The target is a bacterial DUF1684 domain-containing protein.

Target sequence: MTLSLLDWRRRVHTLYATARAADDPEAGWAGWRSGRDELFARHPDSPLSAAGRASFTGLPVAPYDPDLRFRTRVEDAEPQRLELPTADDGVVPMDRIGTVALGDLGRLDVWWLGGYGGGVFLPLRDGSAGRTTYGGGRYLLDTIKGADLGSDDGHLVVDLNFAYHPSCTYDPRWSCPLPQAGNRLDAVVAAGEQLPAGGSWY

Starting antibody Fv, with heavy (HC) and light (LC) chains each numbered sequentially: VH: EVQLVESGGGLIQPGGSLRLSCAASGFTSKNDLMSWVRQAPGKGLEWVSVINSGGYANYADSVKGRFTISRDNSKNTLYLQMSSLRAEDTAVYYCARDISRDKVYWGQGTMVTVSS VL: DIQMTQSPFTLSASVGDRVTITCRASQSIGVEINWYQQKPGKAPKLLIYANDNLASGVPSRFSGSESGTDFTLTISSLQPEDFATYYCQQLKDGQPTFGQGTKVEIK

Predicted structure:
């Protein structure tokens, strides 16, 4: 592991910390969007392939919709423990710690990943999957890797405008587990990162 | 109840342009996908294009660069601007609307014939 | 590109028969399949989404399953209204392509 990955992780944490600190959530989102474009374009640990970098003009992200930002209580759910395969031939325990309600869109399970000192993981596969977004779904939160929109008094900020694609979207060498049934929404979520023109980065 | 009505089809010469419309009614969700799917006479279904409520769009390779999907959310109307038309674009063009994965609404289609 | 090879192209069956239609994806992993029914002169109707989930209002005699790159639509007991053409559609990377179709005809 090189120190460039440490720098990548630090920059991602900074993007989300800045977004959390912004008085206007849309302004925080705009900064996040710009910062991600810069990281993907220039950072040595960018997940884009050589072909993807050559054609890169920015990540396609839908316009901000304030109705898709939720501050919602993590409600009790039947405990469930799974093992999440990692790219390193290892596994990480993944424990369901509750659910969040997203209004008329439905509910999502909230997971705790225990293998890295712990953190919240909140994947999503919605009705846009395989059409305008990656068929394997998107991530809303992955706090171990810096994707953290904040929490307070048992409430979690879940802002669908920050939905982003997992690494395997950009490079077929990466393996991405599919979201569990409790992280599937039948509703279309139009916000967040979209596939590029042509449907593929590679 | 969602209803979709396509219009704007007709006979056009190769190289010509045509604009299809799809008027939607009964829809109240802000989060949807709208699509064009075509079917050549006696042939199967072919996906053409999709657009989300935020205006992000994607296209089949066979039409990329020639067709433009757009929508006017204030009028609940979907459009397909077609240019550089070819004989192989001859088809019934269906409008489809996906408000959720378990529900897809379809129009009855409009016929486009590209012939000299 | 993911290619969907649908078989058979035509199937003759009687009311009450069990009918099986297969789509094979050219690549494995991460592919979800929708199944559509289309009657002559009509728009398609969604039957199955995400491999094995019934769409709203679809009778339980329809079912979907998957094994590796093979995806199957089954009609457990064919009814007169089920004579139609059936299409699979793959949903992976923003190119939701259809199979060629299977026409189910009365024997």

All structures and binding outcomes here come from prediction, not measurement.

## LC L91P

By the model's reckoning, LC L91P is a much weaker binder than the starting design, our first template. In CDR-L3, LC Leu91 rests against target Arg131, whereas proline only grazes Ala129, Gly130 and Arg131. Proline's short ring probably cannot fill the space, and it may also constrain the loop.

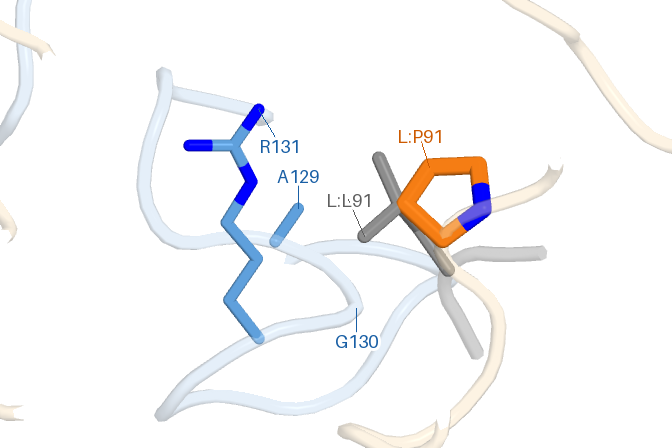
LC L91P beside Ala129, Gly130 and Arg131, with the old side chain gray, the new one orange and target residues blue. The close-ups each come from a single predicted structure, whose polar contacts are dashed; a bond that most other predictions lack is treated as absent in the text.

## HC L33P and LC G94D

Together, HC L33P and LC G94D strongly disfavor predicted binding. In the template, HC Leu33 of CDR-H1 nestles against target Ser128, Arg131, Thr132 and Val188, while LC Gly94 of CDR-L3 hydrogen-bonds to target Gly130, backbone to backbone. The mutant cannot be placed reliably, so either mutation could be responsible.

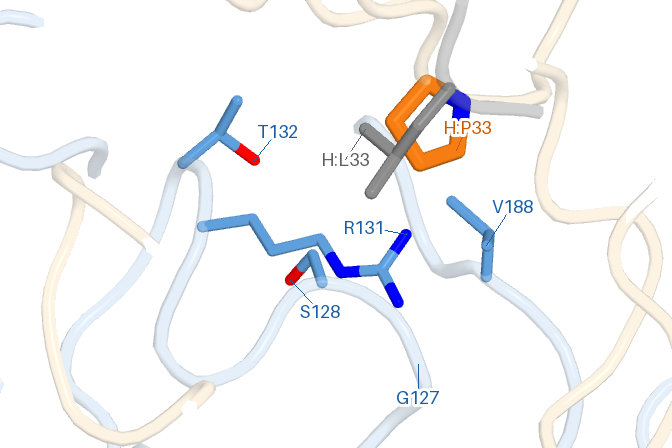
HC L33P, laid onto the template's pose, near target Ser128, Arg131, Thr132 and Val188.

## HC L33W/N58H and LC N34Q

Relative to the template, HC L33W/N58H with LC N34Q greatly weakens the predicted association. HC Asn58 and LC Asn34 start with only glancing contacts, both near target Arg131. Tryptophan may be too large for the space HC Leu33 occupies, but with several mutations and no dependable pose, that is a guess.

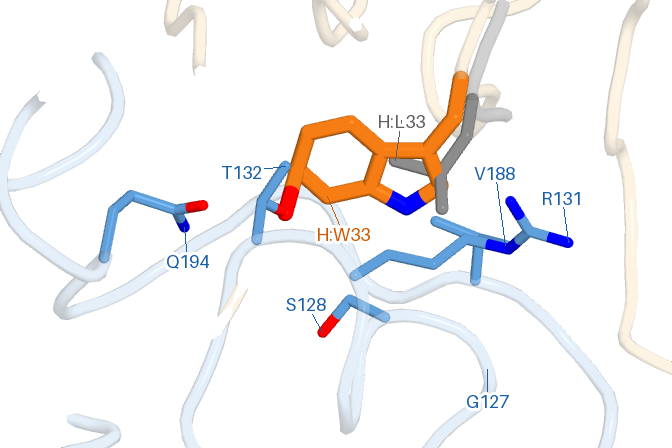
HC L33W among target Ser128, Arg131, Thr132, Val188 and Gln194.

## LC L91F/D93N

The model rates LC L91F/D93N a stronger binder than the template. LC Phe91 keeps leucine's contact with target Arg131 and adds Gly130, plausibly because a flat ring lies well against exposed backbone. LC Asn93 sheds a negative charge but stays as peripheral as the aspartate was. Nearby, LC Gly30 gains a backbone hydrogen bond to target Arg125.

The contacts point to the phenylalanine, though neither mutation is tested alone. Both enter the template.

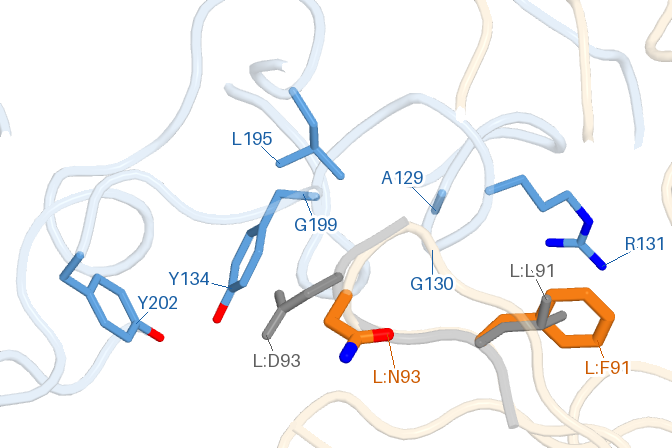
LC L91F/D93N near target Gly130, Arg131, Leu195 and Gly199.

## LC G94R

In CDR-L3, LC G94R strongly disfavors predicted binding. The arginine reaches target Trp201 and Tyr202, but the pose shifts, and target Gly130 loses both its backbone bond to LC Gly94 and its packing with LC Phe91. This close approach may depend on glycine's small size or flexibility, which would also fit the earlier aspartate mutant.

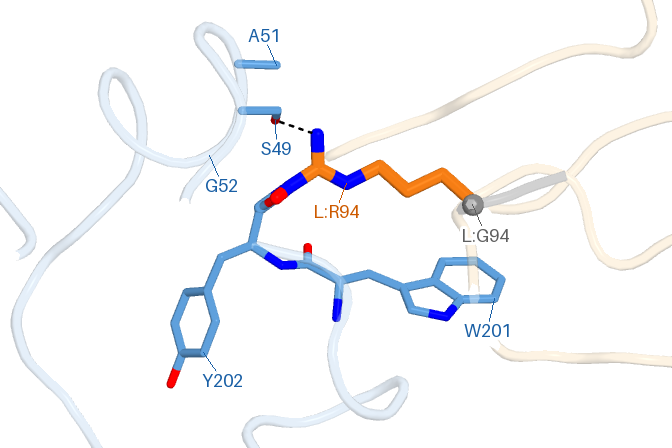
LC G94R near target Trp201 and Tyr202, with the old binder laid onto the new pose.

## HC V50K

Compared with the template, HC V50K sharply weakens the predicted association. HC Val50 in CDR-H2 sits against target Arg131 and Thr132 in the starting design. No trustworthy pose emerges for lysine, but a long, positive side chain beside an arginine is a likely source of crowding and repulsion.

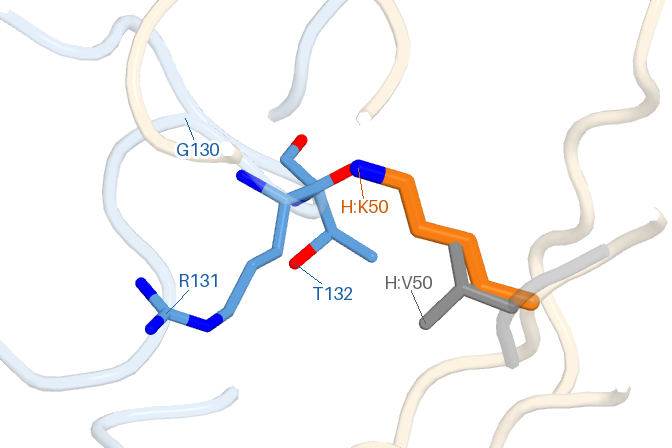
HC V50K, laid onto the template's pose, beside target Gly130, Arg131 and Thr132.

## LC G30W

By the model's estimate, LC G30W binds about as well as the template. In CDR-L1, glycine's backbone bond to target Arg125 gives way to tryptophan packing across Tyr134 to Gly136 and Cys176 to Leu178. The gain and loss may cancel, so broader contact is not automatically better. The template keeps its glycine.

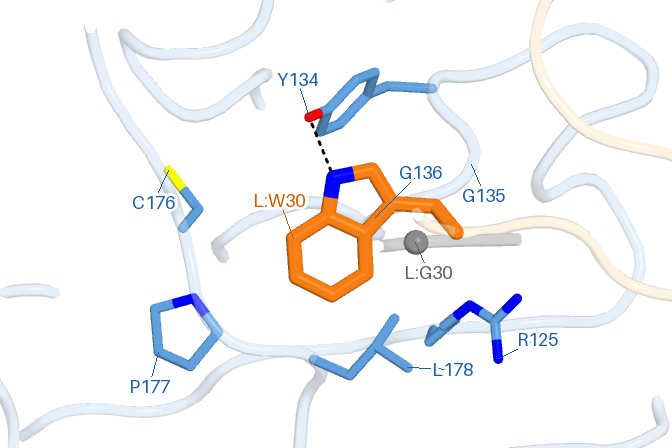
LC G30W with target Arg125, Tyr134 to Gly136 and Cys176 to Leu178.

## LC K92Y

Within CDR-L3, LC K92Y favors predicted binding. The lysine holds target Gly135 through a backbone hydrogen bond. Tyrosine keeps that bond, adds one to Gly130 and lays its ring against Tyr134. Across the interface, HC Ile99 regains a backbone bond to target Val188 that lapsed with LC L91F/D93N.

An aromatic neighbor appears to suit target Tyr134 better than a flexible, charged one. LC Tyr92 joins the template.

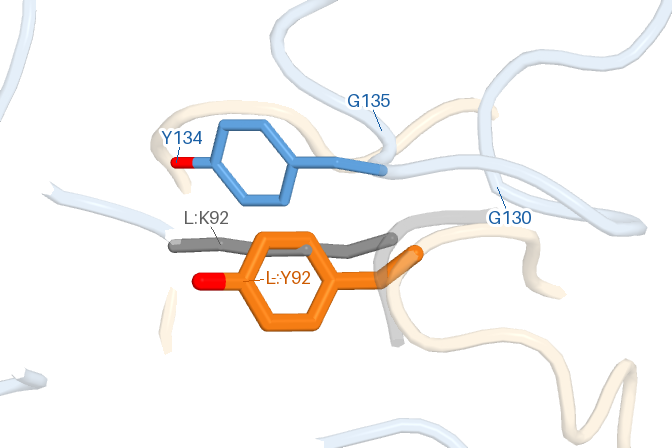
LC K92Y alongside target Gly130, Tyr134 and Gly135.

## HC S53R and LC G94T

Relative to the template, HC S53R with LC G94T greatly weakens the predicted association. HC Ser53 in CDR-H2 only brushes target Ala190, and arginine finds no lasting partner. LC Thr94 touches target Leu195 but gives up the backbone bond to Gly130. The effects cannot be separated, though the result again suggests a need for LC Gly94.

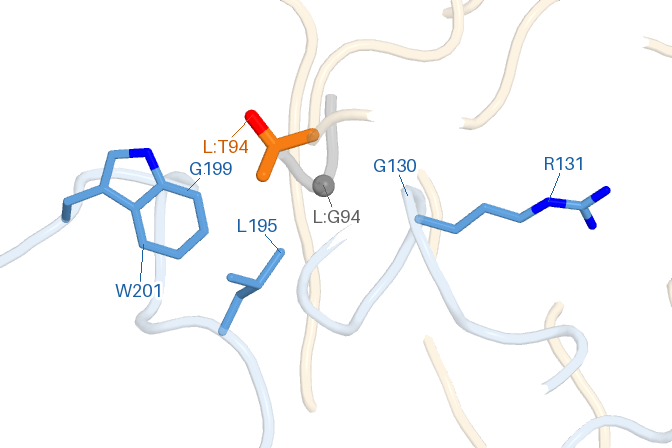
LC G94T near target Gly130, Arg131 and Leu195.

## HC I99L and LC F91N/Y92L

The model makes HC I99L with LC F91N/Y92L a weaker binder than the template. In CDR-H3, HC Leu99 loses the backbone bond to target Val188. LC Asn91 still meets target Arg131 and gains a backbone bond to Arg125, but no longer covers Gly130. LC Leu92 keeps the bond to target Gly135 and reaches Leu178, while letting go of Tyr134 and Gly130. Any of these losses could contribute.

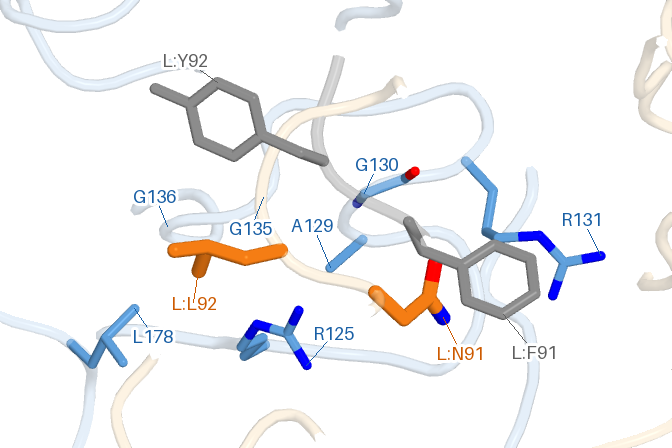
LC F91N/Y92L near target Arg125, Gly130, Arg131, Gly135 and Leu178.

## LC N93H

At the edge of the interface, LC N93H disfavors predicted binding. Asparagine skims target Gly130, Leu195 and Gly199, while histidine skims Tyr134 and Tyr202. These faint contacts explain little. The cost may be indirect, as HC Asn58 and HC Arg101 lose hydrogen bonds to the backbone of target Gly198 and Arg125, respectively.

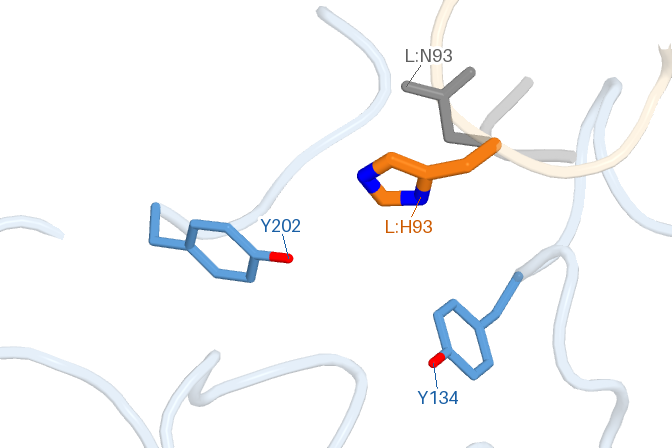
LC N93H near target Tyr134 and Tyr202, with the old binder laid onto the new pose.

## HC G54A/Y56F/I99V

Compared with the template, HC G54A/Y56F/I99V strengthens the predicted association. In CDR-H2, HC Tyr56 hydrogen-bonds to the backbone of target Leu195 and Pro196. Phenylalanine lacks the hydroxyl and instead settles against Pro60, Val61 and Ala62, a nonpolar patch that plausibly suits it, while staying on Gln194.

HC Ala54 makes only light contact, HC Val99 preserves the backbone bond to target Val188, and HC Asn52 gains a hydrogen bond to target Thr132. No single mutation can claim the credit, and all three are carried forward.

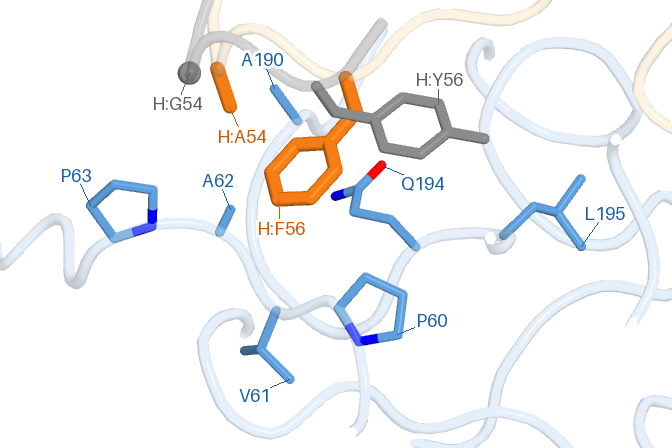
HC G54A/Y56F near target Pro60 to Pro63, Ala190, Gln194 and Leu195.

## LC F91Y

By the model's reckoning, LC F91Y is a weaker binder than the template. Tyrosine stays on target Arg131 but loses Gly130, and HC Arg101 drops its hydrogen bonds to the backbone of target Arg125 and Asp126. New contacts form with target Asp186 but seem not to compensate. The added hydroxyl may keep the ring from seating as phenylalanine does.

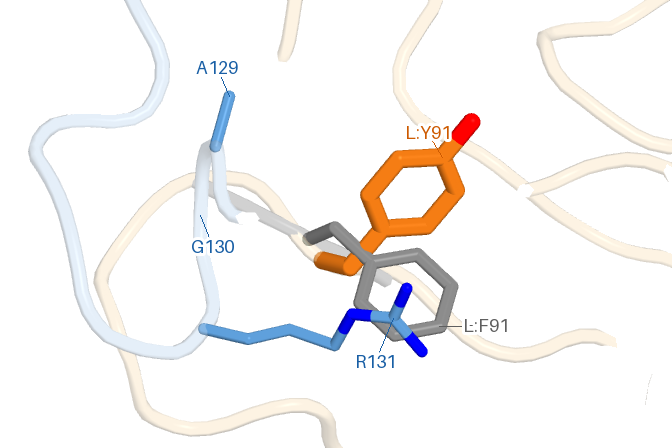
LC F91Y beside target Ala129, Gly130 and Arg131.

## HC S100N

In CDR-H3, HC S100N has a roughly neutral influence on predicted binding. Like serine, asparagine leans on target Asp186, and it adds a hydrogen bond to the backbone of Ala187. Meanwhile, LC Glu32 loses its salt bridge to target Arg125, perhaps offsetting the gain. Serine stays.

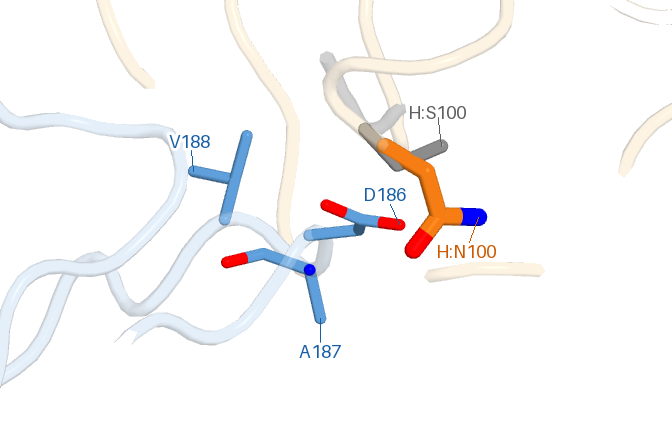
HC S100N beside target Asp186, Ala187 and Val188.

## What the predictions favor

The best design carries HC G54A/Y56F/I99V and LC L91F/K92Y/D93N. It is predicted to bind far better than the start, with a confidently modelled interface.

Final sequence: VH: EVQLVESGGGLIQPGGSLRLSCAASGFTSKNDLMSWVRQAPGKGLEWVSVINSAGFANYADSVKGRFTISRDNSKNTLYLQMSSLRAEDTAVYYCARDVSRDKVYWGQGTMVTVSS VL: DIQMTQSPFTLSASVGDRVTITCRASQSIGVEINWYQQKPGKAPKLLIYANDNLASGVPSRFSGSESGTDFTLTISSLQPEDFATYYCQQFYNGQPTFGQGTKVEIK

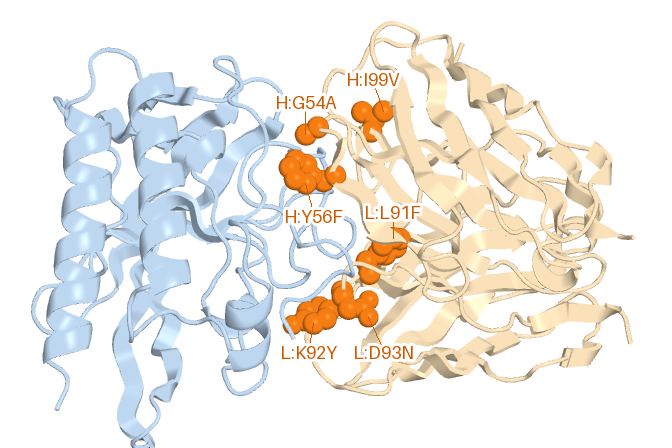
The final complex, with the target pale blue, the binder pale orange and side chains that differ from the start as orange spheres.

The predictions favor a close grip by CDR-L3 on the target loop from Gly130 to Gly135: phenylalanine at LC 91 against Gly130 and Arg131, tyrosine at LC 92 against Tyr134, and glycine at LC 94 for the backbone bond to Gly130. At LC 93, asparagine does better than histidine.

On the heavy chain, they favor keeping compact, nonpolar HC Leu33 and HC Val50 near target Arg131 and Thr132. HC Phe56 appears to suit the target's Pro60 to Ala62 patch, and valine or isoleucine at HC 99 can support the backbone bond to target Val188, though neither position was varied alone.

Salt bridges complete the modelled interface, though these residues were never mutated: HC Lys30 with target Asp65 and Asp67, HC Arg101 with target Asp186, and LC Glu32 with target Arg125 and Arg131.

The changes to avoid are proline or tyrosine at LC 91, lysine at HC 50 and, most likely, any side chain at LC 94. Extra contacts at LC 30 or HC 100 bring no clear predicted gain.